The surface covered by this nanobody belongs to a lipocalin-like domain-containing protein from Bacteroidota. It is built largely from strands that display aromatic, aliphatic and small polar side chains, bordered by an acidic loop and by short helices carrying lysine and arginine.

Target sequence: MTKNRIISFVILITGLFSCANNQAPKKQLIGKWTMTKVYDGEKDITNKMNPKNNRWIKFNRNGSFESDGDPHGYNDGNWELDPEKLILFLDSKLEGDDSEWKIAFDGNTTIWTGIGTPRQERFKLIHKKIE

Starting nanobody: EVQLLESGGGLVQPGGSLRLSCAASGRPLSEFYVAWFRQAPGKERELVSEITIDGSTNYADSVKGRFTISRDNSKNTLYLQMNSLKPEDTAVYYCNALRLLHPSVNEYWGQGTLVTVSS

Co-folded model of the target and the binder:
């Protein structure tokens, strides 16, 4: 009798706490964004990585993303955001390791900083929301 | 989705030269930042040299003027020419490739080739 009540109580508390804490940052990221700048450390490499100024990414409420533009073309997959650490997880359908970005919000602008190795951490992407 | 295979390591006397090669398969190296790293026993892996996506080269201070990084895109191969070798250059040398394919970033490592500089 007592064991069943304890298990049910713990499961309910854990589930509710997890769900309730992450809505605002995820809602802010949902939508369409254009990539305006790309940096390798302090070096602006935008002309190489976004030469036609037409890279965009869309985050859908259902957890999917899609992205397109030159030179890289179409890229899609699934996304999740850790709302406390502001870590964006991308699972692209293109083969490779999962990608992680530290996100900072500044109005309608996001700053993405690479996570992982020191070389990955040199990258910064700037996106501006358009939808 | 990229495999990297190093070769050209071996035993060489101080003052000697070696050329390391890194053959890539799966994707063109021209899509990547490419680099050589090295790890001596008991030490952390360190960046030796890199070619950035815009073609610029960087070298660790300890190898400047002695080592030259180069890439032959037609052979999909990265090279490290090592001249005036010193005992402190003894290490396992690793090929590395990193690509930003917006919005993804991916990094790949070879298995390494041993360079021993000893009299």
């Amino acid at each position: 009798m007592t064991k069943n009540r304890i298990i049910s109580f713990v499961i309910l508390i854990t589930g509710l706490f997890s769900c309730a804490n992450n809505q605002a940052p995820k809602k802010q990221l949902i939508g369409k964004w254009t990539m305006t700048k790309v940096y390798d450390g302090e070096k602006d490499i935008t002309n190489k990585m976004n030469p036609k100024n037409n890279r965009w990414i869309k985050f859908n409420r259902n957890g999917s993303f899609e992205s397109d533009g030159d030179p890289h073309g179409y890229n899609d997959g699934n996304w999740e955001l850790d709302p406390e650490k502001l870590i964006l997880f991308l699972d692209s359908k293109l083969e490779g390791d999962d990608s992680e970005w530290k996100i900072a919000f500044d109005g309608n602008t996001t700053i993405w900083t690479g996570i992982g190795t020191p070389r990955q951490e040199r990258f910064k992407l700037i996106h501006k929301k358009i939808e | 989705e990229v495999q990297l295979l190093e070769s050209g390591g071996g035993l060489v006397q101080p003052g000697g030269s070696l050329r390391l090669s890194c053959a890539a398969s799966g994707r063109p190296l021209s899509e990547f930042y490419v680099a050589w790293f090295r790890q001596a026993p008991g030490k952390e892996r360190e960046l030796v040299s890199e070619i950035t996506i815009d073609g610029s080269t960087n070298y660790a201070d300890s190898v400047k003027g002695r080592f030259t990084i180069s890439r032959d895109n037609s052979k999909n191969t990265l090279y490290l020419q090592m001249n005036s070798l010193k005992p402190e250059d003894t290490a396992v040398y690793y090929c590395n490739a990193l690509r930003l394919l917006h919005p993804s970033v991916n990094e790949y490592w070879g298995q390494g080739t041993l360079v021993t500089v000893s009299s």

Residues are numbered sequentially along each chain, without an antibody numbering scheme. All structures here were computed, and every effect on binding is a judgment from a predicted interface rather than a measurement.

The first variant combined Y33V in the binder's CDR1 with E107Y in CDR3. Y33 had hydrogen-bonded to target D40 and lain against F123, while E107 had hydrogen-bonded to target T117. The variant ranked lower than the start. The valine reached only target R119 and the new tyrosine rested on Q120. Both hydrogen bonds were gone, and either loss could have been responsible.

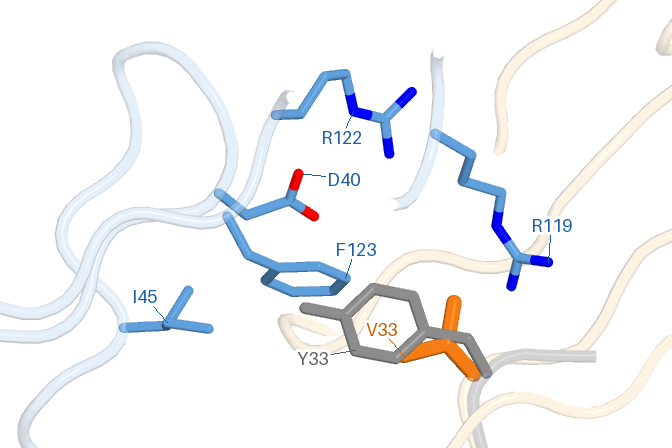
Y33V near target D40, R119 and F123, with the old side chain in gray, the new one in orange and target residues in blue. Dashes in these pictures mark polar contacts in a single prediction; the description keeps to bonds found in a majority of the models.

E50Y replaced a CDR2 glutamate that formed salt bridges with target R119 and R122. Predicted affinity fell sharply. The tyrosine found no lasting partner, and binder F37 also lost touch with target R119. These neighbouring arginines probably needed a negative charge opposite them, which a neutral ring could not supply.

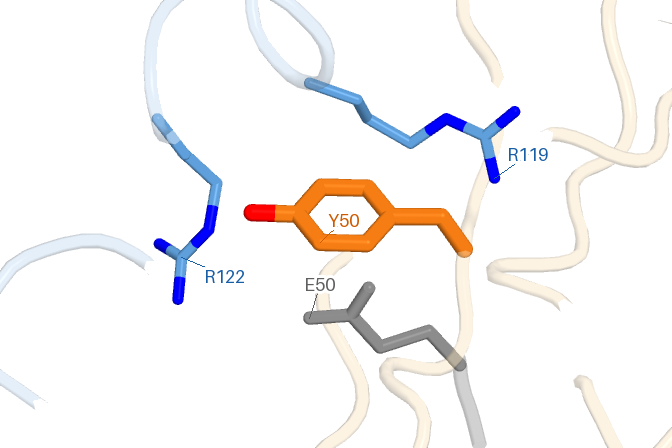
E50Y beside target R119 and R122.

L100F and N106S both lay in CDR3, where L100 sat against target M49 and W101, and N106 hydrogen-bonded to the backbone of target D97. The ranking hardly moved. Phenylalanine spread further, reaching target H72, F123 and L125, whereas serine only grazed the acidic loop. The hydrophobic patch apparently had room for a ring, though any benefit may have been cancelled by the lost hydrogen bond.

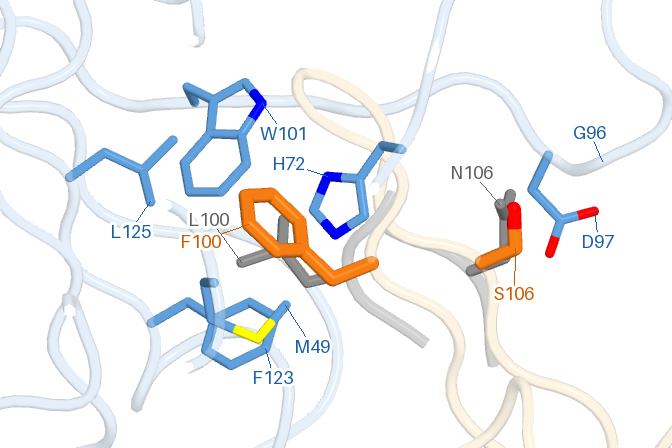
L100F and N106S with target M49, H72, D97, W101 and F123.

L98I and V105L changed aliphatic residues in CDR3. L98 had leaned on target R119, Q120 and F123; V105 had touched target W101 and Q120, with a backbone hydrogen bond to S99. The modelled interface improved, and this became the best design so far. Isoleucine kept the same partners, while the longer L105 gave up the backbone bond but reached target F123. Fuller packing between the aromatic rings was a plausible explanation, although neither mutation was tested alone.

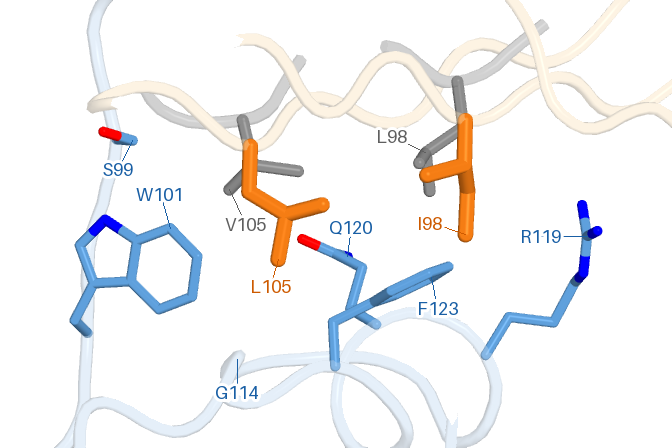
V105L and L98I among target W101, R119, Q120 and F123.

On that background, I98L restored the leucine against target R119 and F123, and P103Q replaced a CDR3 proline nestled among target I57, S67, N75 and L90. Predicted affinity was essentially unchanged. L98 missed target Q120, while glutamine hydrogen-bonded to target S67 and H127 and touched R55, I57 and W112. The pocket seemed able to accept a polar group, perhaps because new hydrogen bonds repaid the cost of burying it.

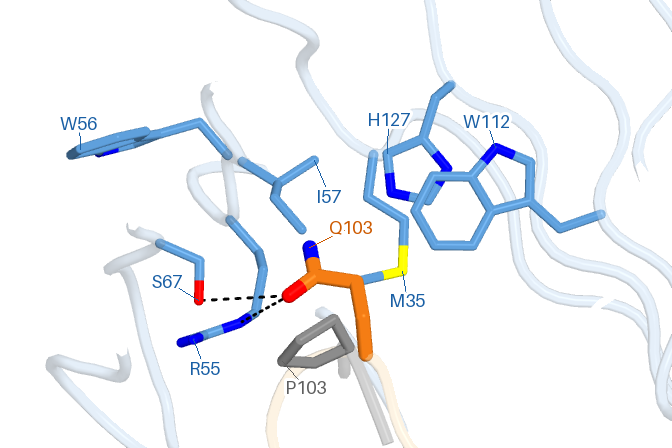
P103Q with target R55, I57, S67, W112 and H127.

E107F removed a binder glutamate that by now hydrogen-bonded to both target T117 and Q120. This variant was expected to be a weaker binder than the best design so far. The ring still lay against Q120 but could bond to neither residue, and the salt bridge from binder R99 to target D97 also disappeared. This edge of the site appeared to value hydrogen bonding over hydrophobic bulk.

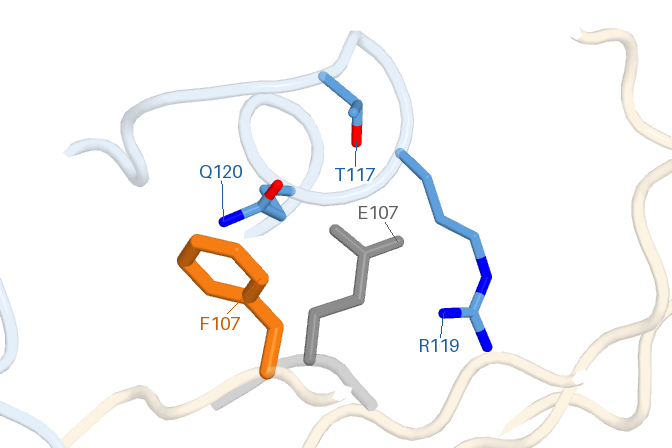
E107F near target T117, R119 and Q120.

L101R exchanged a CDR3 leucine whose only contact was with target H72. Predicted affinity rose, and the mutation was carried forward with L98I and V105L. Arginine kept that contact, hydrogen-bonded to the H72 backbone and formed a salt bridge with target D97; next door, binder H102 gained hydrogen bonds to target S67 and H72. A long, positive side chain probably suited this spot because it could both lie along the histidine and reach the acidic loop.

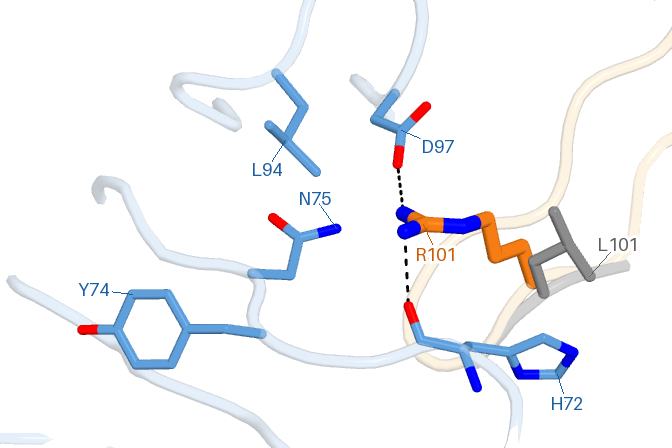
L101R with target H72, N75 and D97.

I53V in CDR2 and S104A in CDR3 each trimmed a side chain. I53 had rested on target K48 and M49, and S104 had hydrogen-bonded to the backbone of target D97. The variant ranked about level with the best design so far. Valine touched target I45 and K48, and alanine stayed against D97 without the bond, suggesting that neither the extra methyl group nor the hydroxyl contributed much.

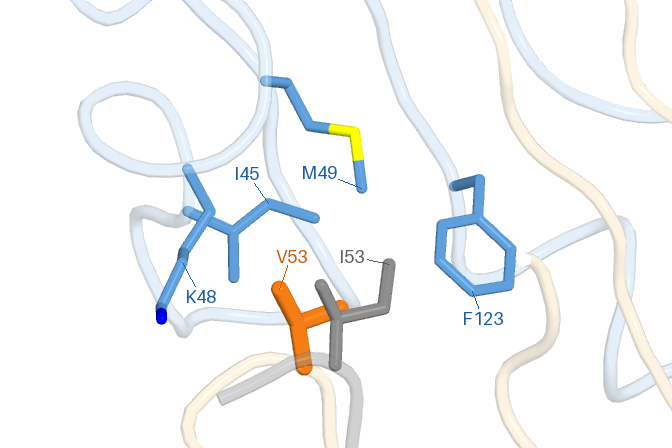
I53V beside target I45, K48 and M49.

I53V, at the contact with target K48 and M49, was then paired with P103H, in the pocket lined by target I57, S67, N75 and L90. The modelled interface deteriorated. Valine again moved toward target I45. Histidine touched target M35, I57 and W112 and bonded to H127, but left S67, N75 and L90, and binder H102 shifted its contacts. Since the valine had been tolerated before, the histidine was the likelier cause.

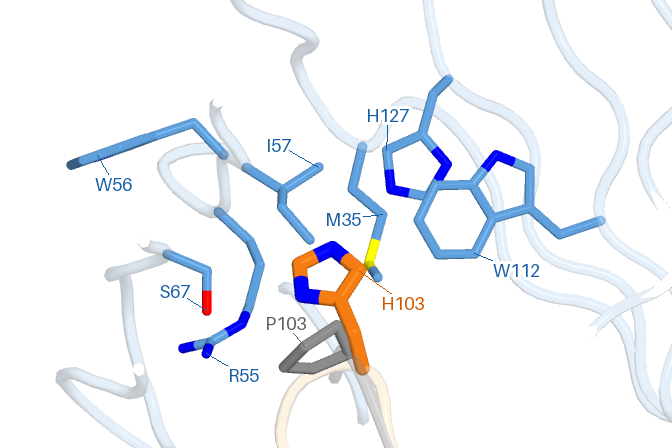
P103H with target M35, I57, S67, W112 and H127.

V34W and N96W introduced tryptophans in CDR1 and CDR3. V34 had only brushed target R119, whereas N96 had hydrogen-bonded to it. The variant ranked far lower. W34 made no persistent contact, W96 lay against the arginine without the bond, and the backbone of binder Y33 lost its own bond to R119. Added bulk may have disturbed the polar network around that arginine.

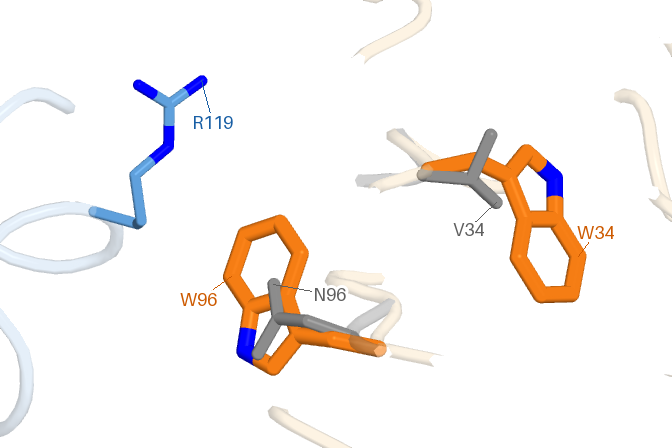
N96W and V34W around target R119.

S56D altered a CDR2 serine at the fringe of target K43, and came with S104A, which again removed the hydroxyl bonded to the backbone of target D97. Predicted affinity stayed about the same. Aspartate formed a salt bridge with K43, and alanine remained against D97. The new ion pair may have added little because that lysine already had a partner in binder D54.

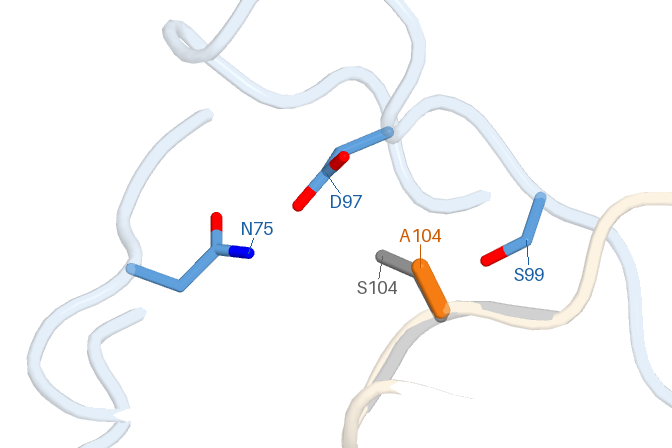
S104A near target N75, D97 and S99.

Y33W and V34W enlarged adjacent CDR1 residues. Y33 now hydrogen-bonded to target D40, R122 and, through its backbone, R119, and also touched F123; V34 lay at the edge of R119. The modelled interface was neither better nor worse. W33 kept the D40 bond and lay against target I45, M49 and F123, so another hydrogen-bonding aromatic seemed acceptable. W34 remained peripheral, and its tolerance here cast suspicion on N96W in the earlier pair.

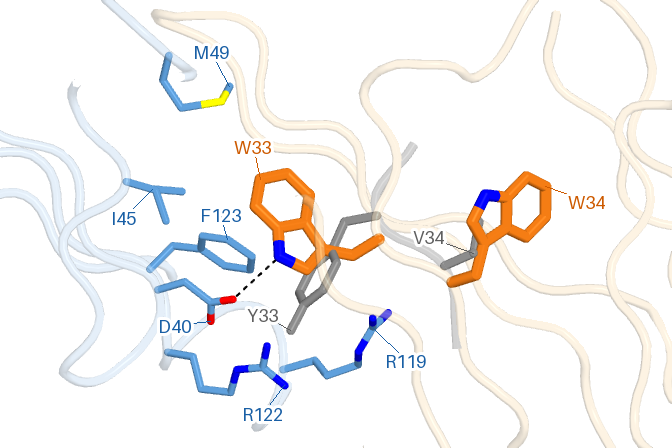
Y33W and V34W with target D40, I45, M49, R119 and F123.

T52Y changed a CDR2 threonine that scarcely met target K43, while E107T shortened the glutamate bonded to target T117 and Q120. A much weaker binder was predicted. Tyrosine settled against K43, and threonine touched Q120 but made neither hydrogen bond. That loss echoed E107F, though the larger drop could also have reflected crowding by the tyrosine.

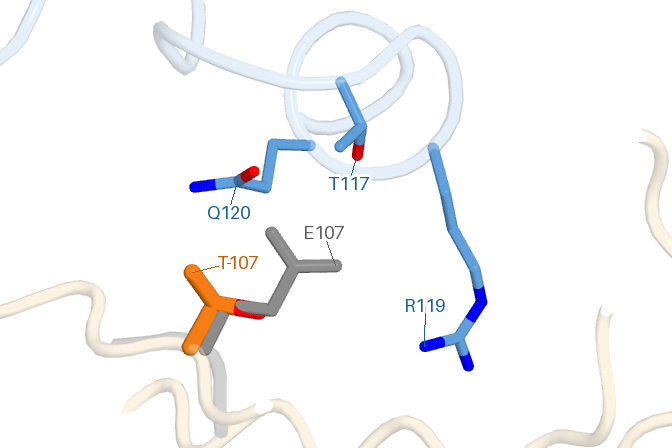
E107T near target T117, R119 and Q120.

A35E in CDR1 and A97Y in CDR3 replaced alanines that were only marginally in contact with target R119. Predicted affinity dropped steeply. The tyrosine did not engage the target. E35 formed a salt bridge with R119 but sat near the like charge of target D40, and binder E50 lost its bridges to R119 and R122. The new acid may have displaced a better arrangement, although the tyrosine could have contributed by distorting the nanobody.

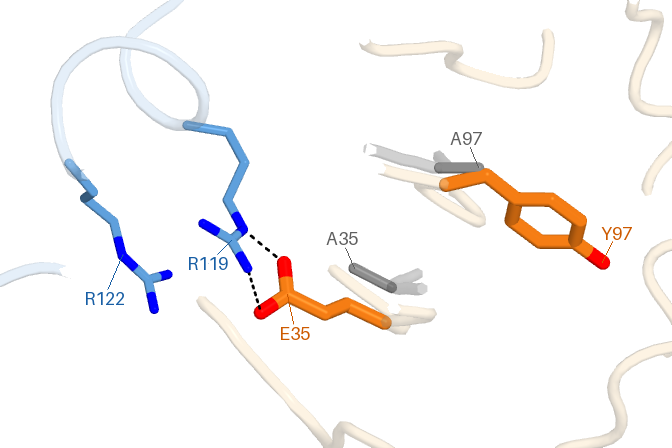
A35E and A97Y near target R119 and R122.

I53V and P103Q were tried together, changing the isoleucine on target K48 and M49 and the proline among target I57, S67, N75 and L90. The ranking held roughly steady. Valine touched target I45 and K48, and glutamine once more bonded to target S67 and H127, while binder R101 lost its bond to the target H72 backbone. Glutamine again looked like an even trade for proline.

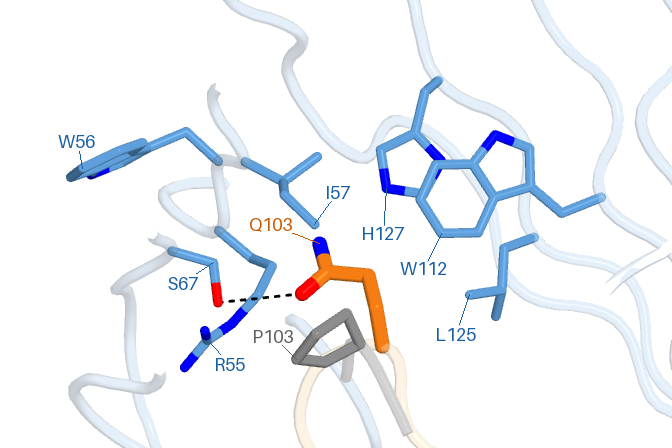
P103Q among target R55, I57, S67, W112, L125 and H127.

L100Q and N106Q placed glutamines in CDR3. L100 had sat against target M49, W101 and F123, and N106 had bonded to the backbone of target D98. The modelled interface deteriorated badly. Q106 found replacement hydrogen bonds to target G96 and D97, but Q100 retained only M49. Losing hydrophobic contact with the aromatic rings was the likelier cost, consistent with the earlier tolerance of phenylalanine at binder position 100.

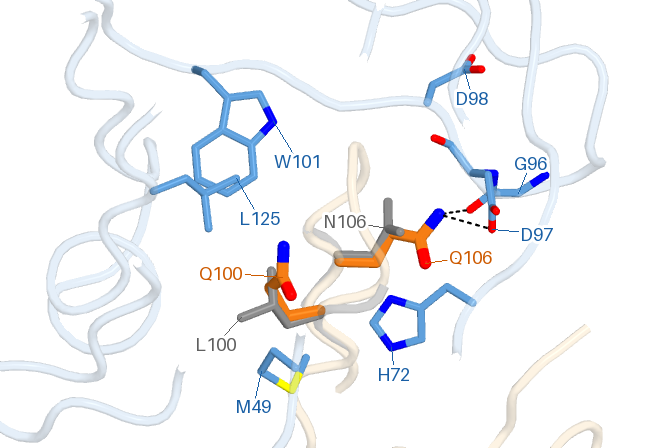
L100Q and N106Q with target M49, G96, D97, D98 and W101.

P103H was also made alone, removing the proline from among target I57, S67, N75 and L90. It ranked lower than the best design so far, showing that this mutation was enough to cause a decline. Histidine bonded to target H127, while binder H102 lost its own bond to H127 and its backbone bond to target R55. Given that flexible glutamine was tolerated, the rigid imidazole probably fitted poorly and unsettled its neighbour.

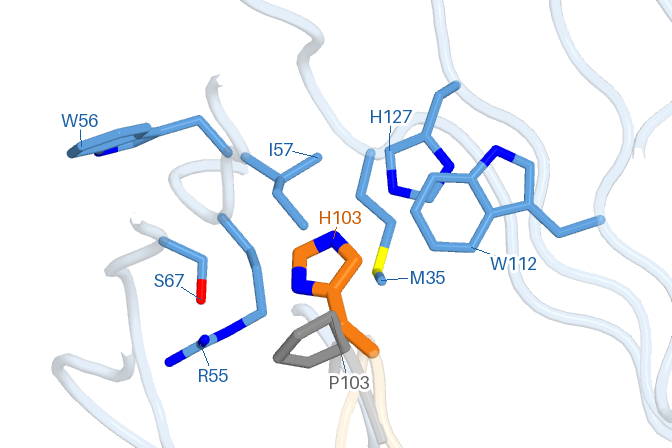
P103H near target M35, R55, I57, W112 and H127.

A97E and L105Q made two CDR3 positions polar. A97 had been at the margin of target R119, and L105 had lain against target W101, Q120 and F123. The variant was expected to bind more weakly. E97 had no stable partner; Q105 hydrogen-bonded to target S99 and Q120 but lost F123. This fitted a preference for hydrophobic contact at binder position 105, though the unpaired glutamate could have shared the blame.

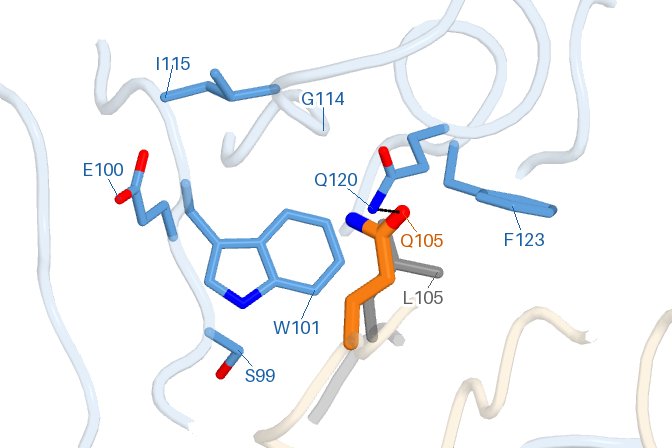
L105Q with target S99, W101, Q120 and F123.

The best design overall therefore carried L98I, L101R and V105L. It ranked higher than the start, and its interface was predicted with confidence.

Final nanobody: EVQLLESGGGLVQPGGSLRLSCAASGRPLSEFYVAWFRQAPGKERELVSEITIDGSTNYADSVKGRFTISRDNSKNTLYLQMNSLKPEDTAVYYCNAIRLRHPSLNEYWGQGTLVTVSS

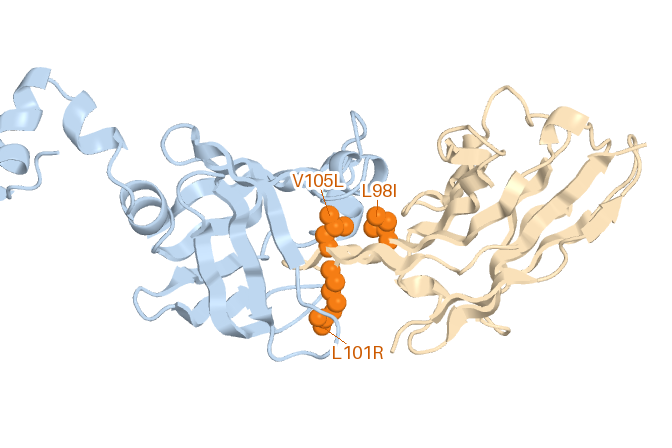
The whole final complex, with the target in pale blue, the binder in pale orange and side chains that differ from the start as orange spheres.

The predictions favored a binder that covered the target's hydrophobic patch and matched the charges around it. Hydrophobic side chains at binder positions 98, 100 and 105 covered target M49, W101 and F123, with a hydrogen-bonding aromatic at 33 facing target D40. Binder E50 paired with target R119 and R122, supported by the small amide of N96; E107 bonded to target T117 and Q120; and R101 reached target H72 and D97. Against the strands, binder H102 made extensive contacts but was never varied, while position 103 accepted proline or glutamine. Binder positions 53, 56 and 104 tolerated the small changes tried.

The clearest things to avoid, by these predictions, were aromatic replacements for binder E50 or E107 and histidine at 103. Paired mutations also argued, less directly, against glutamine at binder positions 100 and 105, and against extra bulk or charge at 35, 96 and 97, close to the network around target R119.